Researcher: The target is ferredoxin, with the sequence: MGLKVRVDQDTCTACELCYDRIPEVFKDIGDGIADVVKVDIEDGDERWMNVPEDLADDVQEVADECPSGSIIVEEE

The starting minibinder is: SLRKRRLRRAIIRKTLRVIDYLENIRDTPAARRMAKRLRLFVDMVKNQGNTSVFMLEIQNAHADKLIRKFMPQ

The predicted pose of the binder on its target:
Amino acid sequence: MGLKVRVDQDTCTACELCYDRIPEVFKDIGDGIADVVKVDIEDGDERWMNVPEDLADDVQEVADECPSGSIIVEEE
Amino acid sequence: SLRKRRLRRAIIRKTLRVIDYLENIRDTPAARRMAKRLRLFVDMVKNQGNTSVFMLEIQNAHADKLIRKFMPQ
Repeated sequence: MGLKVRVDQDTCTACELCYDRIPEVFKDIGDGIADVVKVDIEDGDERWMNVPEDLADDVQEVADECPSGSIIVEEE
Repeated sequence: SLRKRRLRRAIIRKTLRVIDYLENIRDTPAARRMAKRLRLFVDMVKNQGNTSVFMLEIQNAHADKLIRKFMPQ
């Protein structure tokens, strides 16, 4: 089952956990605000990356621990 | 419970201090954008309902980090 992930940059409060833990998926685009390193799917303003299967559990864990709930994970 | 209420109040109080500093003292476009995000965070904490102690502790540690990150010592 494949996952995709995006960052809601309007709510991200610069916790830094996601790109510190998983630099393969997330990056700091300035002032601590996160984005995905690669855009595989663009749906309007939503910039999604396909999550490598070996990182799926880690990405979900980071999303669960995001204090502002800004990391959105969905099935593709 | 009393622990959850204390945590929620602490998160909100600390975050509001950071917002006030960013909006009224720092007052740059970047600071205003971060203050807007932090207002959304405060609203979420107020409205998230019966959140676990685990998440509240994460949010409380994050609020402490926001103070260290944005406010003068």

Modeller: Every structure and binding effect here is computed rather than measured.

Researcher: What are the binder mutations Met34Arg, Leu38Met and Phe41Tyr together likely to do to binding?

Modeller: Likely diminish it greatly, so the starting design remains the parent, the one we build on. All three sit in the binder's second helix. Originally, Leu38 and Phe41 rest against the target's Thr13, Phe41 also covers target Pro67 and Ser68, and Met34 grazes the loops nearby. The candidate has no reliable predicted pose, so no single mutation can be blamed.

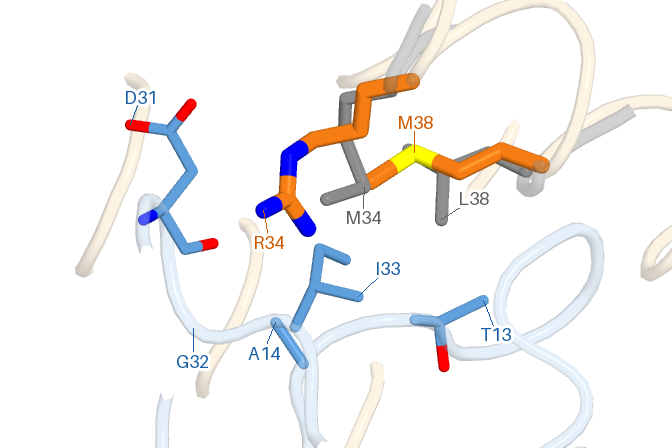
Met34Arg and Leu38Met are overlaid on the parent's pose, with old side chains gray, new ones orange, and target Thr13, Ala14, Asp31, Gly32 and Ile33 blue. Only one of the repeated predictions is pictured each time, with dashes for its possible hydrogen bonds; the text follows the consensus of the predictions, so the two can differ.

Researcher: Does Lys65Phe reduce the binder's affinity for the target?

Modeller: No, predicted affinity increases, and this candidate becomes the parent. The lysine, in the third helix, hydrogen-bonds to the backbone of target Cys15 and forms a salt bridge with target Glu16. Phenylalanine lies against both residues instead. Those polar bonds may not repay the cost of pulling lysine away from water.

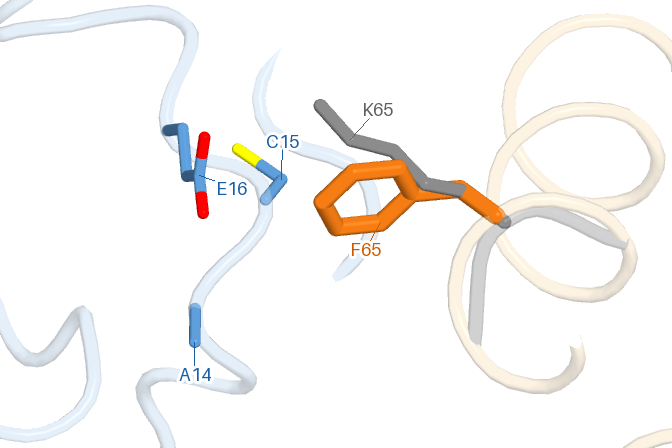
Lys65Phe is shown beside target Ala14, Cys15 and Glu16.

Researcher: Does Ile12Val strengthen the binder's hold on the target?

Modeller: No, modelled binding stays roughly where it is, and the parent is unchanged. The mutation trims one carbon from a side chain in the first helix, where neither residue makes lasting contact with ferredoxin.

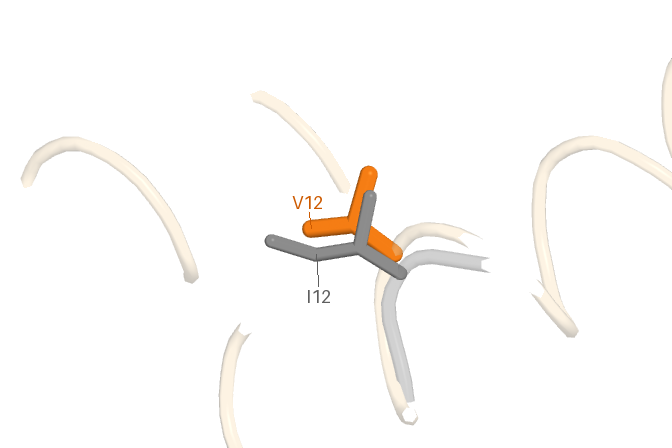
Ile12Val is shown with no target residue close enough to draw.

Researcher: What's Arg37Ser likely to do to binding?

Modeller: Likely diminish it, so arginine stays. From the second helix, it hydrogen-bonds to the backbone of target Gln9 and lies along target Asp10 and Ile33. Serine bonds to the Asp10 backbone instead, and the binder's Met34 settles against target Thr13. Apparently those gains don't replace the longer side chain's contacts.

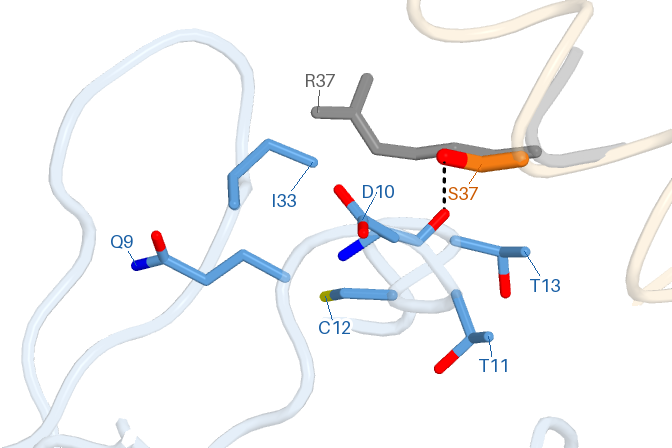
Arg37Ser appears with the target's Gln9 to Thr13 stretch and Ile33.

Researcher: Does Arg37Met reduce affinity?

Modeller: Yes, predicted affinity drops sharply, and the mutation is dropped. No dependable pose emerges. Methionine is long and flexible, but it lacks arginine's charge, and its side chain cannot donate the hydrogen bond to target Gln9. That suggests length alone is insufficient.

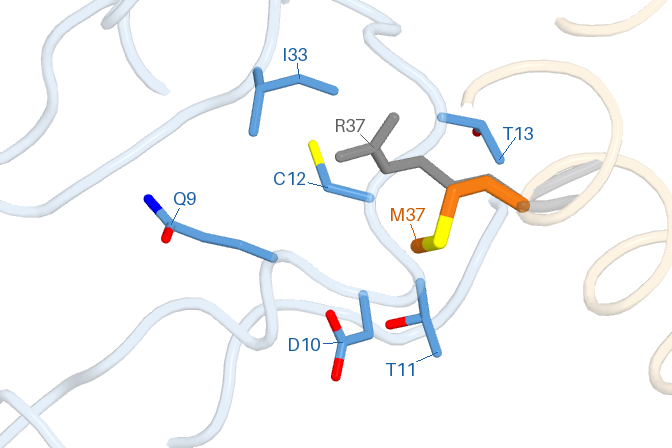
Arg37Met is overlaid on the parent's pose near target Gln9, Asp10 and Ile33.

Researcher: Does Arg37Tyr strengthen the hold?

Modeller: No, computed binding gets much weaker, and the parent keeps Arg37. This candidate cannot be placed with confidence either. Tyrosine can donate a hydrogen bond, but its rigid, neutral ring may be a poor substitute for a flexible cation beside the target's acidic Asp10.

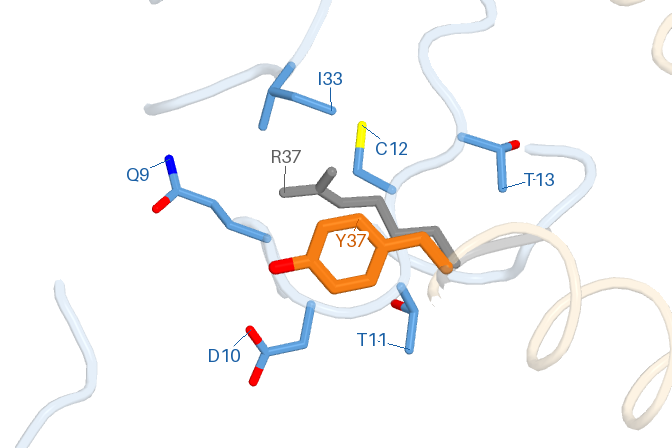
Arg37Tyr is superimposed on the parent's pose by target Gln9, Asp10 and Ile33.

Researcher: What's Met34Asp likely to do?

Modeller: Likely diminish binding severely, so methionine stays. In the parent it only brushes target Thr13, Ala14, Asp31 and Ile33, yet with aspartate the predicted pose is uncertain. One plausible reason is that the new negative charge repels target Asp31 and suits the nonpolar neighbours poorly.

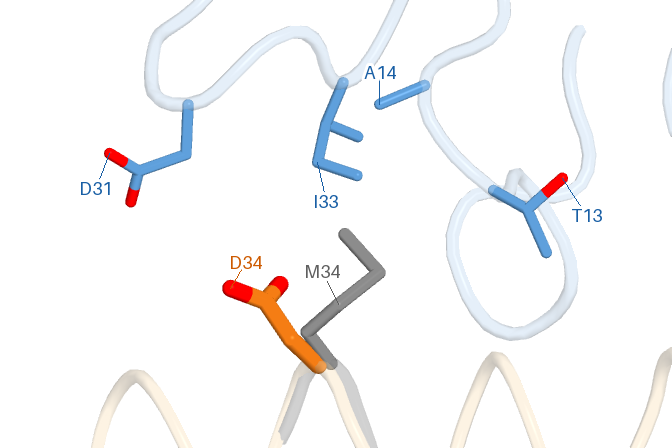
Met34Asp is laid onto the parent's pose beside target Thr13, Ala14, Asp31 and Ile33.

Researcher: Does Met44Ile reduce the binder's affinity?

Modeller: Yes, affinity is predicted to decrease, and the parent stands. Both side chains reach from the second helix to target Ser68, so the contacts don't explain the loss. Isoleucine branches close to the backbone and may adapt less readily than methionine.

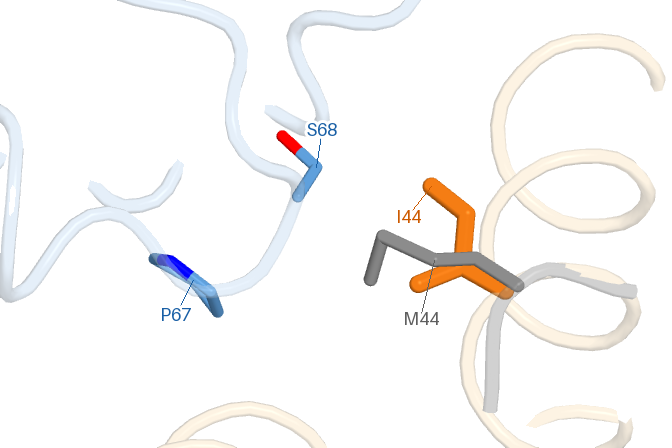
Met44Ile is shown with target Pro67 and Ser68.

Researcher: Does Phe65Asp strengthen the hold on ferredoxin?

Modeller: No, predicted binding stays about level, and Phe65 is retained. Aspartate gives up the ring's contacts with target Cys15 and Glu16, while the binder's His62 gains a hydrogen bond to the backbone of target Thr13. That bond may compensate, or the earlier gain may owe more to removing lysine than to adding a ring.

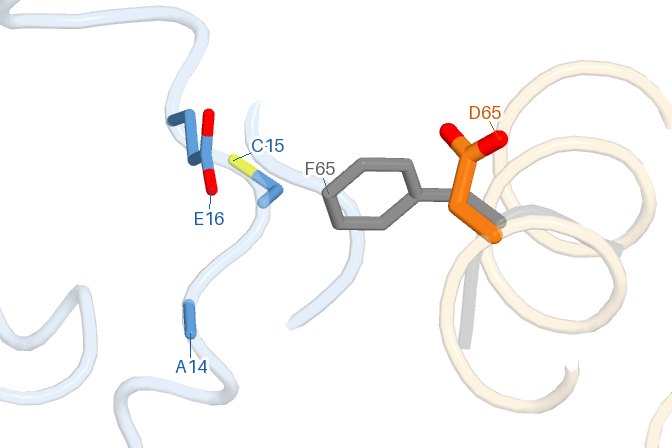
Phe65Asp appears beside target Ala14, Cys15 and Glu16.

Researcher: What's Phe54Lys likely to do to binding?

Modeller: Likely enhance it, making this the new parent. The phenylalanine, in the third helix, only skims target Glu65, and lysine has no stable contact, so direct contacts don't account for the gain. Ferredoxin is rich in acidic residues, and a positive charge could attract it from a distance.

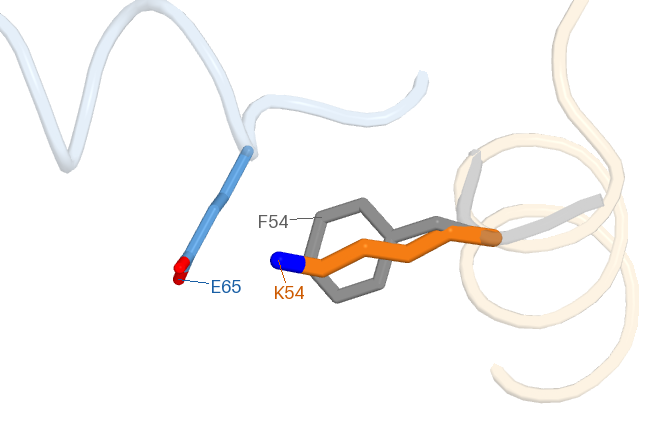
Phe54Lys is shown with target Glu65.

Researcher: Does Ile12Val reduce affinity in this parent?

Modeller: No, computed affinity seems steady, and the candidate is set aside. As before, neither side chain engages the target.

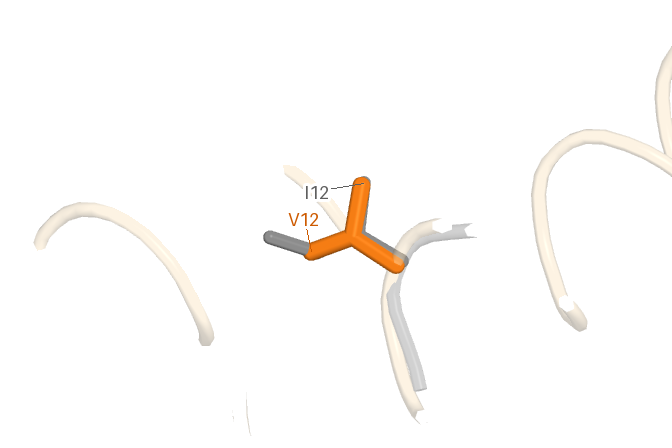
Ile12Val appears without any target residue in drawing range.

Researcher: Do Ile12Val, Lys54Arg and Phe70Tyr together strengthen the hold?

Modeller: Yes, they strengthen predicted binding, and all three enter the parent. Arg54 forms a salt bridge with target Glu65 that lysine lacks, perhaps helped by its longer reach and broad charged tip. In the same helix, Tyr70 lightly touches target Ala14 and Asp31, where phenylalanine has no lasting contact. Val12 still has no partner and is neutral alone, but the contributions of Arg54 and Tyr70 cannot be separated.

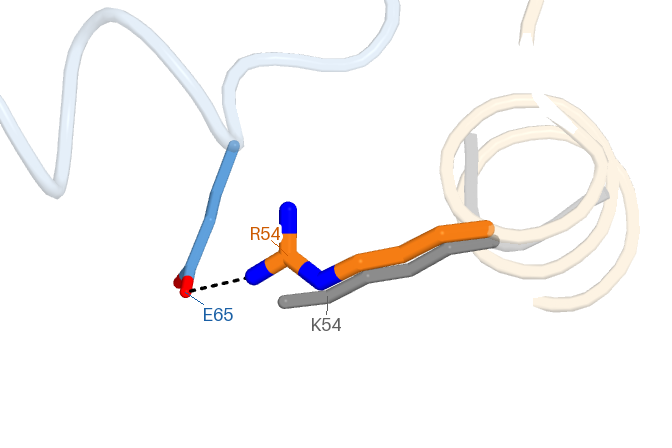
Lys54Arg is shown beside target Glu65.

Researcher: What are Arg37His, Leu40Ile and Phe65Leu likely to do?

Modeller: Likely diminish binding, so none is kept. Histidine bonds to the backbones of target Asp10 and Cys12 and still leans on Asp10, but loses target Gln9 and Ile33. Position 40, in the second helix, grazes target Asp10 and Thr11 either way. Leu65 merely brushes target Ala14 and Cys15, replacing the ring's closer fit. Elsewhere, binder Arg33 gains a salt bridge to target Asp31, and binder Lys69 a hydrogen bond to the Ala14 backbone. Losing Arg37 is a plausible cause given the earlier candidates, though it isn't isolated here.

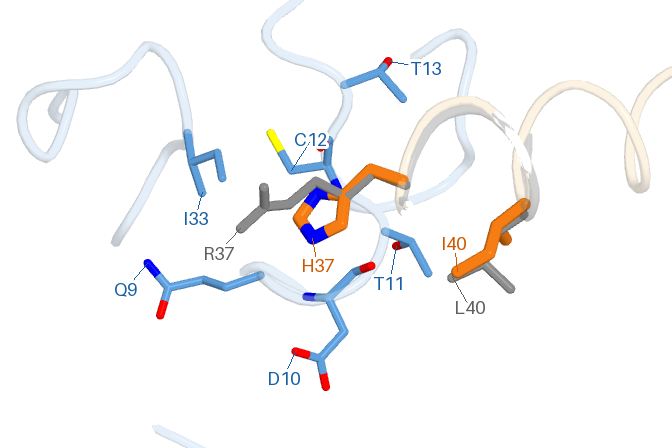
Arg37His and Leu40Ile appear with the target's Gln9 to Thr13 stretch and Ile33.

Researcher: Does Asp27Ala reduce affinity?

Modeller: No, modelled affinity holds steady, and the parent stays. Neither residue at this binder loop position keeps contact with the target. Removing a negative charge apparently doesn't help everywhere, even against an acidic protein.

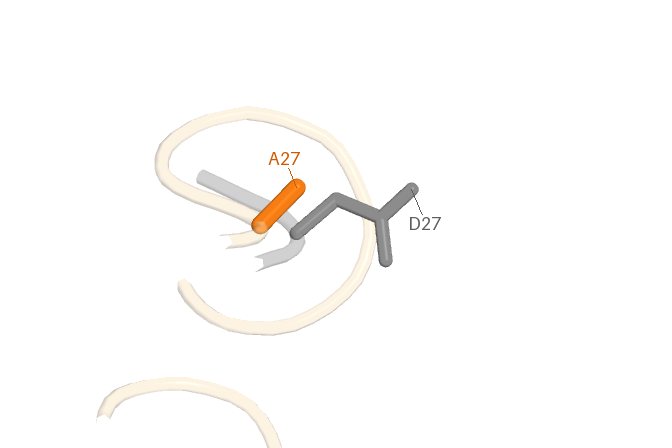
Asp27Ala is shown with no target residue near enough to include.

Researcher: Does Lys46Arg strengthen binding?

Modeller: No, predicted binding is much the same, so lysine remains. The swap preserves the charge at a second-helix position where neither side chain finds a regular partner on ferredoxin.

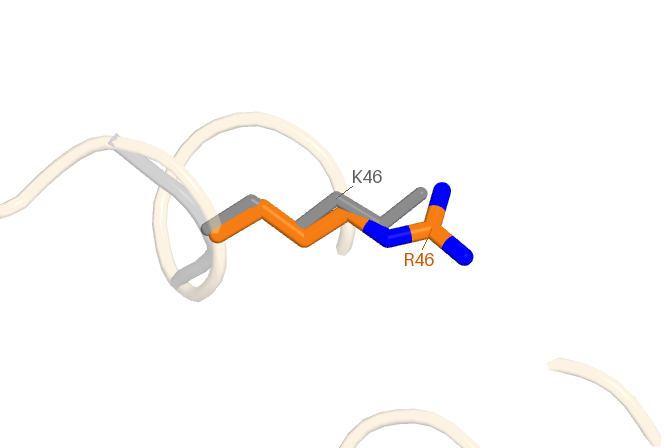
Lys46Arg appears with no target residue close enough to draw.

Researcher: What's Arg33Lys likely to do to binding?

Modeller: Likely nothing, and it isn't carried forward. This second-helix arginine has only a glancing contact with target Asp31. Lysine loses it but keeps the charge, suggesting that the contact itself contributes little.

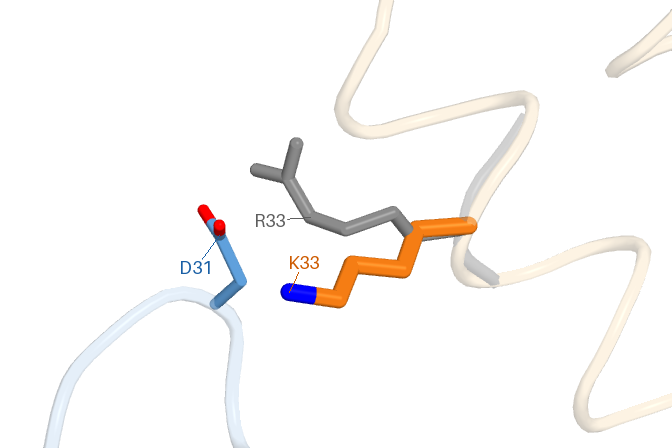
Arg33Lys is shown with target Asp31.

Researcher: Does Gln59Ile reduce the binder's affinity?

Modeller: Yes, predicted affinity falls steeply, so glutamine stays. From the third helix, it both rests on target Pro67 and hydrogen-bonds to that residue's backbone. Isoleucine keeps the packing, but its side chain cannot make the bond. Binder Ile58 also loses target Glu65 and Pro67, and binder Phe65 loses its packing against target Cys15, so the glutamine may help position the whole helix.

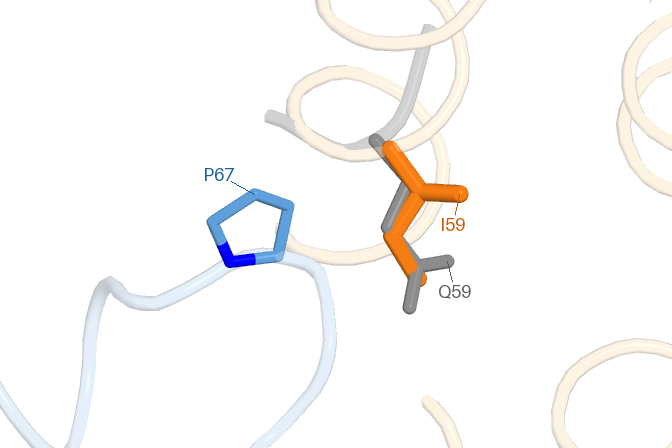
Gln59Ile is shown beside target Pro67.

Researcher: Which design comes out best overall?

Modeller: The one carrying Ile12Val, Phe54Arg, Lys65Phe and Phe70Tyr relative to the start. It is predicted to bind far better, with a confidently modelled interface. Its sequence is: SLRKRRLRRAIVRKTLRVIDYLENIRDTPAARRMAKRLRLFVDMVKNQGNTSVRMLEIQNAHADFLIRKYMPQ

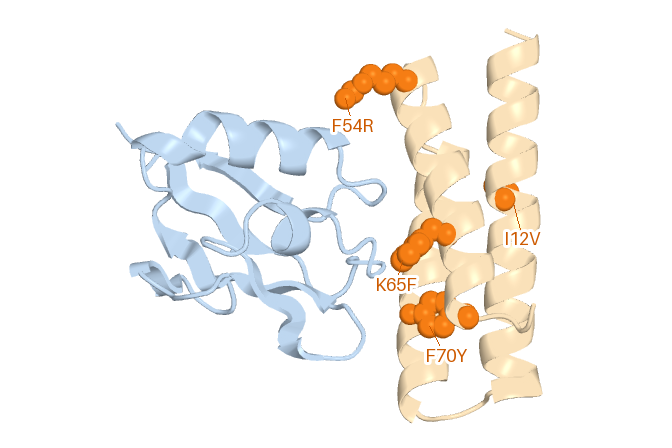
The final complex has the target in pale blue and the binder in pale orange, with side chains that differ from the start as orange spheres.

Researcher: What does this target want from a binder?

Modeller: The predictions favor two helices covering the target loops around Thr13 and Pro67. Nonpolar binder residues supply much of the packing: Met34, Leu38 and Phe41 on target Thr13, Phe41 and Ile58 on target Pro67, and Met44, preferred over isoleucine, on target Ser68.

They also favor side chains that hydrogen-bond to those loops, especially binder Arg37 to the backbone of target Gln9, and binder Gln59 to that of target Pro67. Binder His62 bonds to target Thr13 and binder Lys69 pairs with target Glu16, though no candidate varies either. Binder position 54 does well with a positive charge near target Glu65, while binder position 65 does better with phenylalanine than lysine and tolerates aspartate.

The predictions argue against replacing the binder's Arg37, making its position 59 nonpolar, putting aspartate at 34, or combining Met34Arg, Leu38Met and Phe41Tyr. Modest changes away from the interface are expected to do little.